The target is a DNA-binding transcriptional regulator of the MerR family, from Actinomycetes.

Target sequence: MSFYSPAQVSEETGFSIDTLRYYEKIGLLPDVGRTAGGRRRFSDDNLNLLRLLRCLRDTGMPIADMLRFVQLLRAGEERRRERLAVLREHDRRVSEQIARLREHQRLIRHKIDVYERAGCAPGS

Starting binder sequence: SSAALVAEIESLAEQVASAMEEIAEKRREIAEAGEDEDDDEDLSDLKVELEHKLQDLRFAMERLAAQGDPELYASVRSRVADILAPGLPAYSQ

This is the structural model for those sequences.
Amino acid sequence: MSFYSPAQVSEETGFSIDTLRYYEKIGLLPDVGRTAGGRRRFSDDNLNLLRLLRCLRDTGMPIADMLRFVQLLRAGEERRRERLAVLREHDRRVSEQIARLREHQRLIRHKIDVYERAGCAPGS
Amino acid sequence: SSAALVAEIESLAEQVASAMEEIAEKRREIAEAGEDEDDDEDLSDLKVELEHKLQDLRFAMERLAAQGDPELYASVRSRVADILAPGLPAYSQ
Repeated sequence: MSFYSPAQVSEETGFSIDTLRYYEKIGLLPDVGRTAGGRRRFSDDNLNLLRLLRCLRDTGMPIADMLRFVQLLRAGEERRRERLAVLREHDRRVSEQIARLREHQRLIRHKIDVYERAGCAPGS
Repeated sequence: SSAALVAEIESLAEQVASAMEEIAEKRREIAEAGEDEDDDEDLSDLKVELEHKLQDLRFAMERLAAQGDPELYASVRSRVADILAPGLPAYSQ
């Protein structure tokens, strides 16, 4: 069983120590342990959850929806369907983001093609 | 729906304005006490909360932009600016 300091978790996940403290306070990060000296001690389970939260946050899940998801996770297997519904809705929104980026990418590629053709010999 | 998203955006803007006011109040309290802002965990928490609310607002505005109604987007953007910017010193009183 591995345990991690706040500095190690911050480096691994990209969350600041202040954010980790806040996440514990608001219930996004449950079951954070303490050393004998009172310092936070993070488990592998904590780190795995934080990696998921990083992904959800970076792809635009609102903090309120992240809180709901963690609450459903703690409620156990009887809430599995509800957890899945939250992730499916988010996946749909991520798919829309990807589609928009692909459309922009097509325009960029068209511009590149136009510039490359403009640099060719006449008759190209 | 568009109406639900607009309501969400306006609610988030009000929450951002409120969070900014809470931070201003907390900073005044720290200054009056002669204390160091860097040592105040409550101020740190308020700042993290504000950053997350701002990020939520940004994502919601991006979703509105993606709906392809530029007049609605401009109207909502203007209303958000009114909620956040002109009232900030008044909120801090």

All structures and binding changes here are computed predictions, unconfirmed by measurement.

## Round 1

Where does a binder carrying D56→Q and R63→Q stand against the starting design, our first incumbent?

Result: Behind it in predicted binding. On the binder's second helix, D56 forms a salt bridge with target R57 and a hydrogen bond to the backbone of target I63. Q56 loses both, keeping only contact with target P62. Q63 removes a positive charge near target R93, but any relief is apparently outweighed.

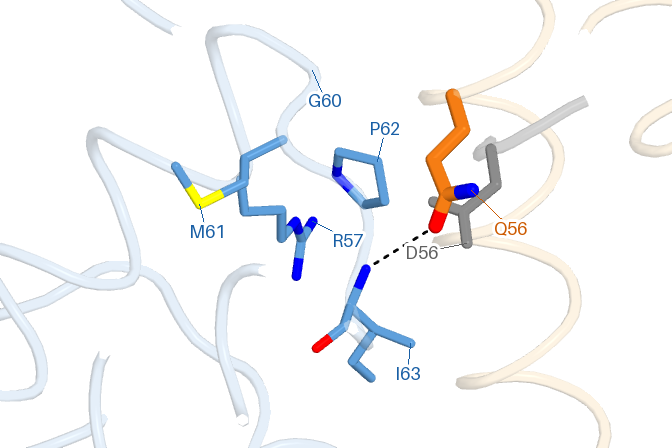
Binder D56→Q near target R57, P62 and I63, with the old side chain gray, the new one orange and target residues blue. Dashes in these pictures mark polar contacts in a single prediction; a bond that most other predictions lack is treated as absent in the text.

## Round 2

Would you keep or drop the variant with E41→Q and D56→Y?

Result: Drop it; predicted binding suffers. Q41 trades a salt bridge with target R21 for hydrogen bonds. Y56 retains the backbone bond to target I63 but cannot pair by charge with target R57, which binder E51 now engages. Removing acids beside arginines may be the cost.

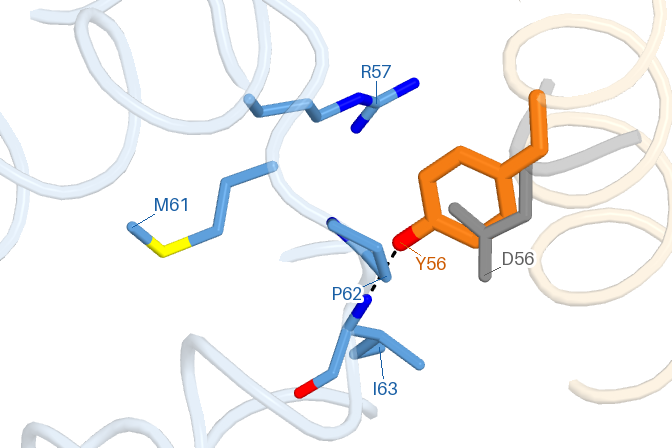
Binder D56→Y with target R57, M61, P62 and I63.

## Round 3

Would E41→I with D56→Y outcompete the incumbent?

Result: No, it is predicted to lose. I41 rests against target R21 without a salt bridge. Y56 now lies on target G60 and P62 and hydrogen-bonds to target R93, giving up R57 and I63. Neither a polar nor a hydrophobic replacement at 41 makes the tyrosine variant competitive.

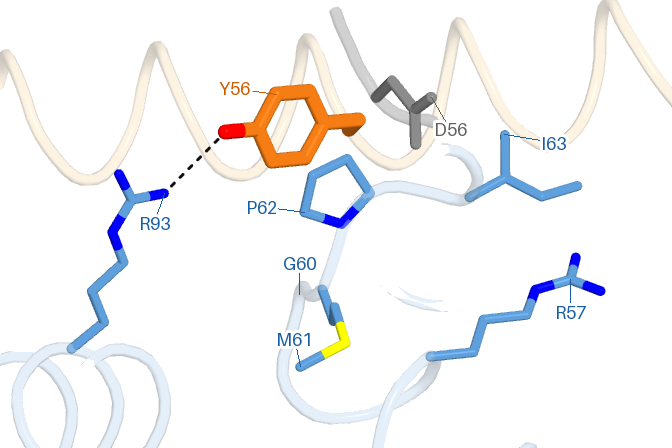
Binder D56→Y with target R57, G60, P62, I63 and R93.

## Round 4

If we make D56→K and F59→N, do we lose affinity?

Result: Yes, predicted affinity falls sharply. The variant cannot be placed reliably on the target, so its contacts are unknown. Lysine would bring a positive charge toward target R57, and asparagine removes the ring covering target G60; either could contribute.

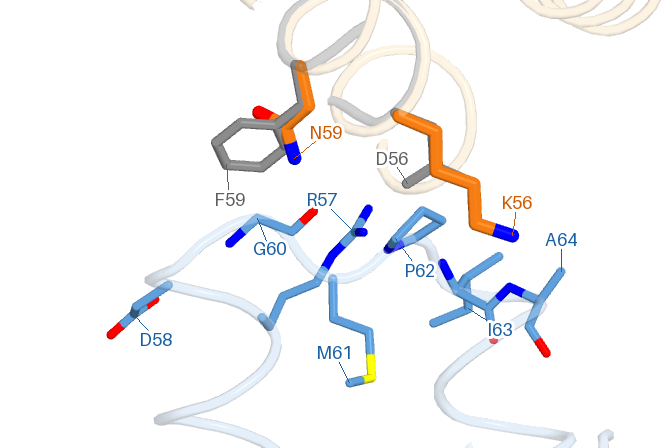
Binder D56→K and F59→N, laid onto the incumbent's pose, near target R57, G60 and P62.

## Round 5

Is Q55→H with A66→G affinity-enhancing, affinity-reducing or affinity-neutral?

Result: Affinity-enhancing, by prediction, and this becomes the incumbent. Like Q55, H55 lies against target R57, but its hydrogen bond goes to that residue's backbone, while binder H52 loses its own backbone bond there. G66 largely withdraws from target R100. A flat ring may suit the arginine better, though neither mutation is tested alone.

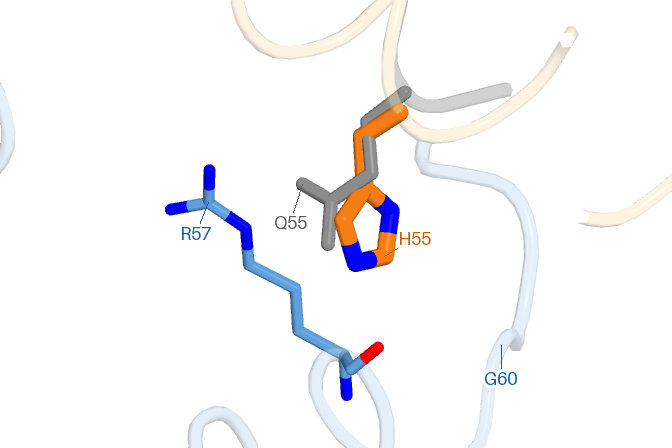
Binder Q55→H with target R57 and G60.

## Round 6

What happens to binding with H52→L and F59→Y?

Result: It is predicted to stay about the same, so the incumbent remains. L52 gives up histidine's hydrogen bonds to target Y23 and R57 but nestles among target Y22, Y23 and I63. Y59 still covers target T59 and G60 and adds a hydrogen bond to the target's D58 backbone. These gains may offset the lost bonds.

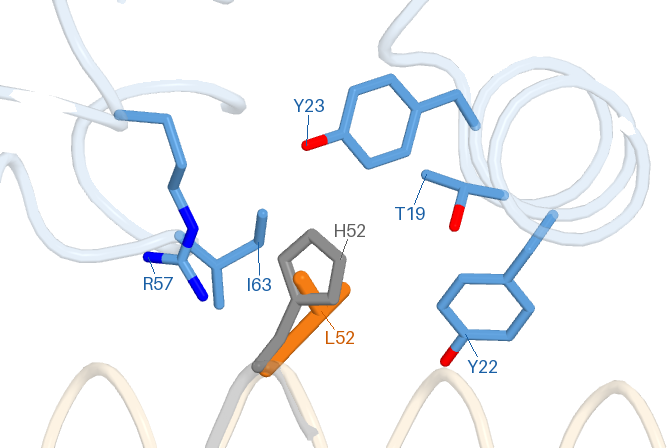
Binder H52→L among target T19, Y22, Y23, R57 and I63.

## Round 7

Where does the variant with E49→M, E51→H and D56→N stand against the incumbent?

Result: Behind it, as modelled. In the incumbent, E51 supplies the salt bridge to target R57, and H51 only grazes that residue. N56 loses the bond to the target's I63 backbone despite matching aspartate in size, and M49 hardly reaches target Y22. The lost polar contacts are plausible causes.

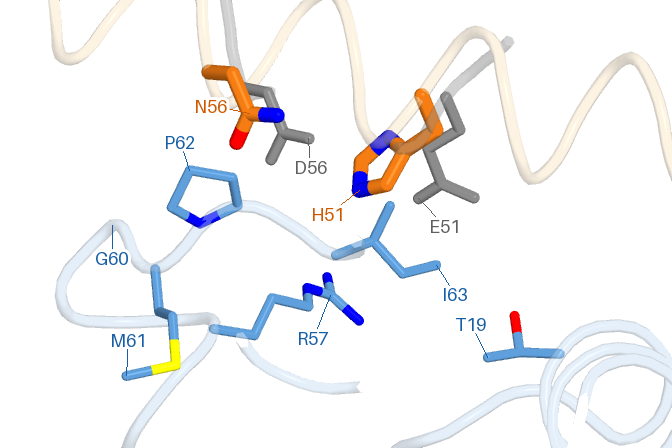
Binder D56→N and E51→H near target R57, P62 and I63.

## Round 8

Would you keep or drop E51→W with F59→H?

Result: Drop it; predicted binding suffers badly. W51 leans on target R57 but offers no negative charge. H59, smaller and more polar than phenylalanine, keeps target G60 and loses target T59. Contact with the arginine seems a poor substitute for a salt bridge, although the change at 59 may share the blame.

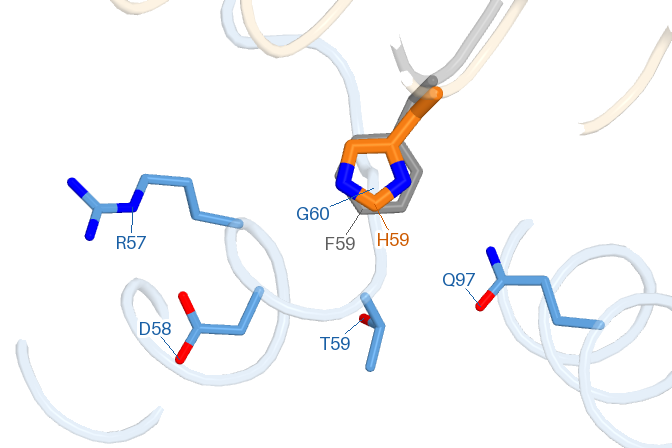
Binder F59→H near target D58, T59 and G60.

## Round 9

Would the variant with E49→L, E51→D and A65→E outcompete the incumbent?

Result: Yes, it is predicted to, and it takes over. D51 preserves the salt bridge to target R57 with a shorter, less flexible side chain, which may cost less to hold in place. L49 has less contact with target Y22 than E49 did, and position 65 makes no lasting contact before or after. The contacts do not clearly explain the gain.

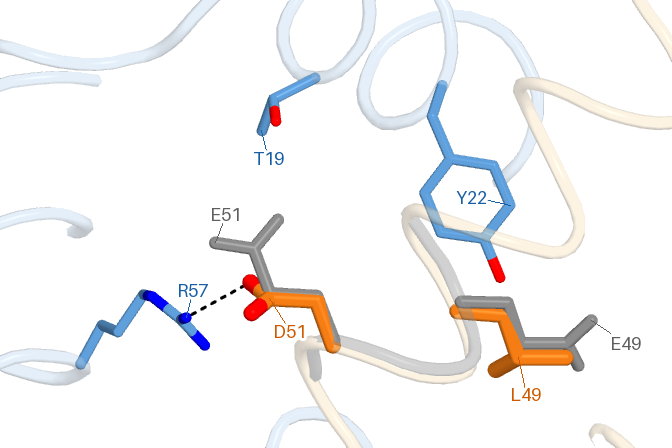
Binder E51→D and E49→L with target T19, Y22 and R57.

## Round 10

If we make L49→R and K53→Q, do we lose affinity?

Result: No, predicted affinity is about the same, and the incumbent stays. R49 restores fuller contact with target Y22, while Q53 loses lysine's faint touch on target I63. Both positions appear peripheral, unless their effects cancel.

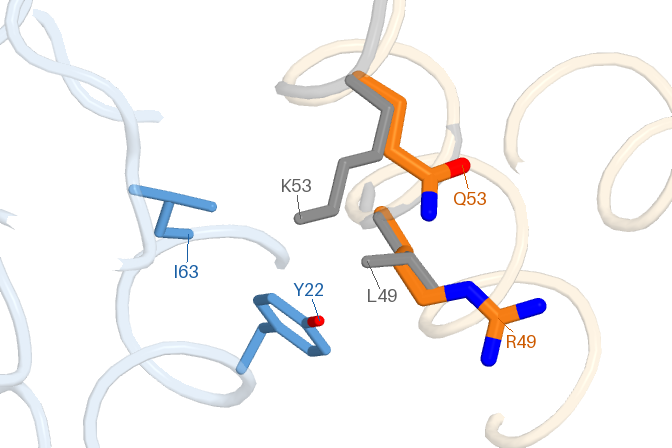
Binder L49→R and K53→Q with target Y22 and I63.

## Round 11

How would you categorise D42→S, S44→N and V48→A together: affinity-enhancing, reducing or neutral?

Result: Strongly affinity-reducing, by prediction. S44 hydrogen-bonds to target D18 and R21, whereas the longer N44 only brushes them. V48 fits against target D18, T19 and Y22, but alanine reaches only Y22. S42 loses a marginal contact with target K25. The loosened fit at 44 and 48 is the likelier cause.

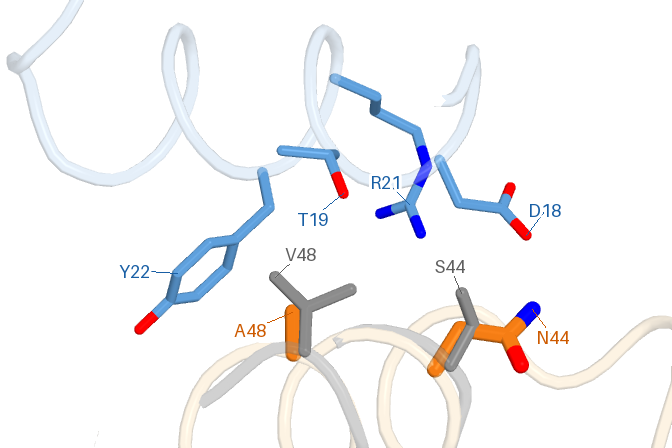
Binder V48→A and S44→N with target D18, T19, R21 and Y22.

## Round 12

What happens to binding with V48→L, L49→V and G66→W?

Result: It is predicted to go down steeply. L48 meets the same target residues as valine, V49 sits against target Y22, and W66 spreads over target A99, R100 and E103. Lost contacts therefore cannot explain the drop. Extra bulk at 48 or 66 may disturb the fit.

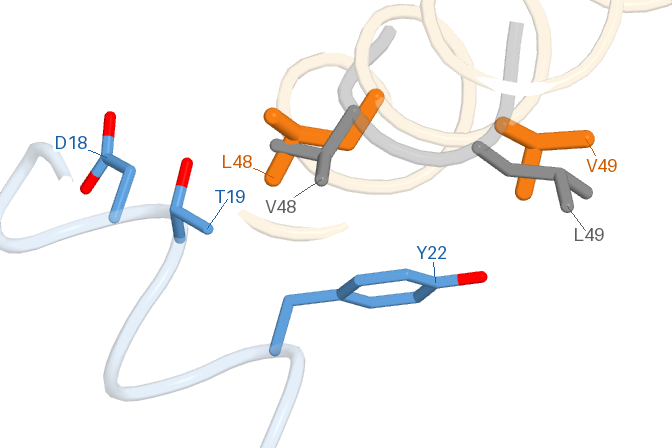
Binder V48→L and L49→V with target D18, T19 and Y22.

## Round 13

Where does E41→Q with H52→Y stand against the incumbent?

Result: Far behind in predicted binding. Q41 rests on target R21 just as E41 does in the incumbent. Y52 keeps the hydrogen bond to target Y23 and reaches target T19, but loses the bond to target R57. Since leucine also lacks that bond and is tolerated in round 6, tyrosine's size is the stronger suspect.

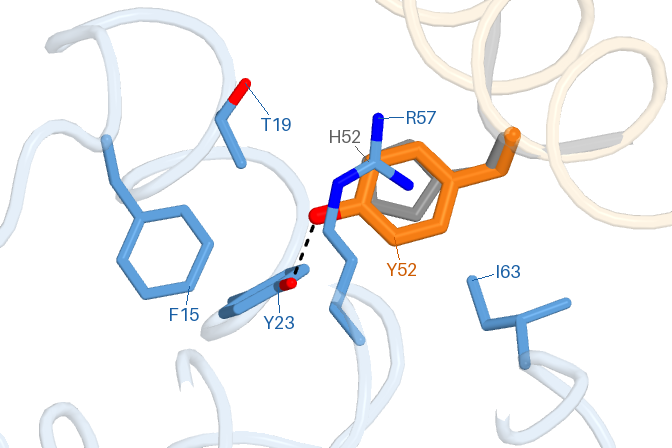
Binder H52→Y among target F15, T19, Y23, R57 and I63.

## Round 14

Would you keep or drop the variant with D45→E, H52→R and F59→Y?

Result: Drop it; predicted binding suffers severely, and no dependable binding arrangement emerges. R52 would put a long, positive side chain beside target R57. E45 lengthens an acid that forms salt bridges with target R21 and K25 and contacts target Y22. Y59 is less suspect, having been tolerated in round 6.

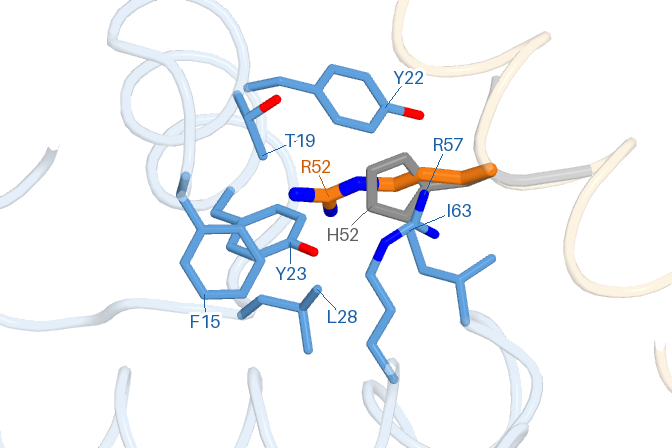
Binder H52→R, laid onto the incumbent's pose, near target Y22, Y23, R57 and I63.

## Round 15

Would L12→F with V16→A outcompete the incumbent?

Result: Yes, the prediction favors it, making it the new incumbent. Both positions lie on the binder's first helix and previously have no steady target contact. F12 now reaches target P62, and aromatic rings often sit well against proline. A16 stays out of contact but might make room for the ring; their contributions are not separated.

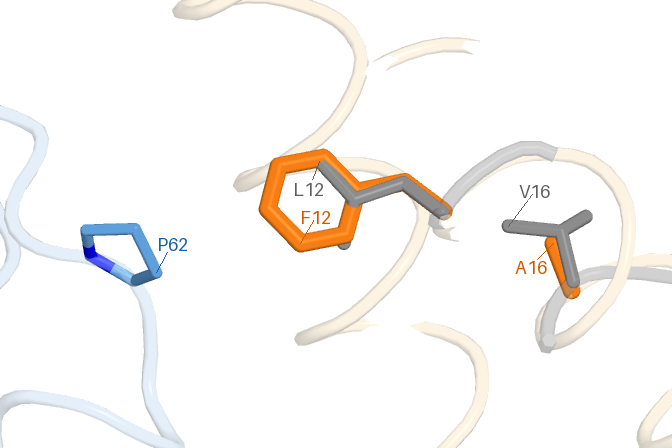
Binder L12→F and V16→A with target P62.

## Round 16

If we make A19→V and V48→I, do we lose affinity?

Result: No, predicted affinity holds about level, and the incumbent stays. Binder position 19 remains out of contact. I48 keeps target D18 and Y22 but loses T19. Isoleucine branches close to the backbone, as valine does, which may explain why this variant fares better than those containing alanine or leucine there.

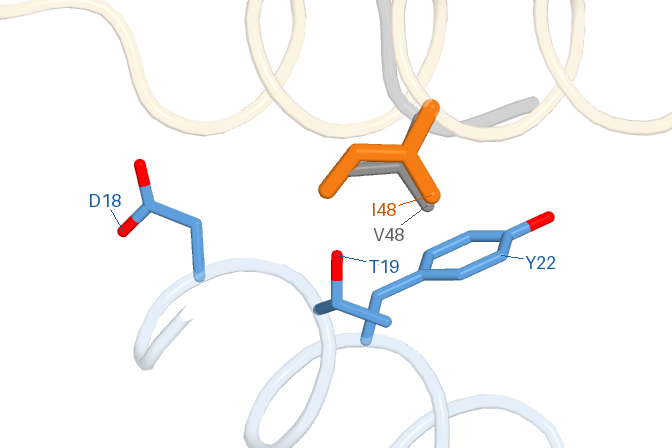
Binder V48→I with target D18, T19 and Y22.

## What this target wants

The best design overall is the round 15 variant, predicted to bind far better than the start. It carries L12→F, V16→A, E49→L, E51→D, Q55→H, A65→E and A66→G.

Final binder sequence: SSAALVAEIESFAEQAASAMEEIAEKRREIAEAGEDEDDDEDLSDLKVLLDHKLHDLRFAMERLEGQGDPELYASVRSRVADILAPGLPAYSQ

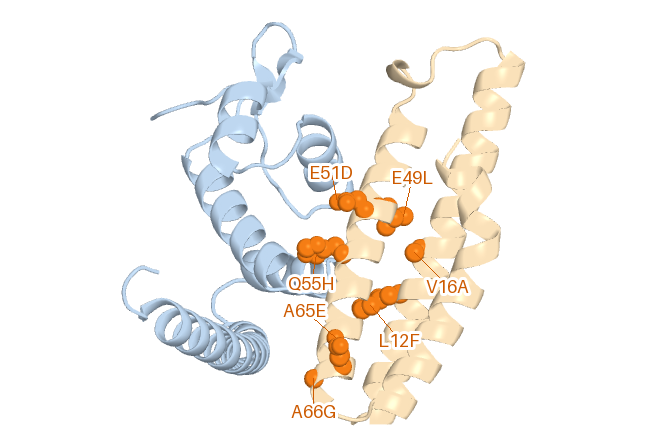
The final complex, with the target pale blue, the binder pale orange and side chains that differ from the start as orange spheres.

The predictions favor an interface carried by the binder's second helix, with acids facing the target's basic residues: D45 toward R21 and K25, and an acid at 51 toward R57. They also favor binder D56, which bonds to the target's I63 backbone; every variant replacing it falls behind.

The preferred side chains in between are modest in size: serine at 44 for target D18 and R21, valine or isoleucine at 48 against D18 and Y22, and histidine, or possibly leucine, at 52 beside Y23 and I63. Rings suit the neighboring surface, with histidine at 55 on target R57, phenylalanine or tyrosine at 59 over T59 and G60, and phenylalanine at 12 on P62. Binder positions 49 and 53 appear permissive.

The predictions argue against removing the acids around target R57 or adding positive charge there, against large residues at 52, and, less clearly, against alanine or leucine at 48 and tryptophan at 66. Because every round combines mutations, each single-position preference remains an inference.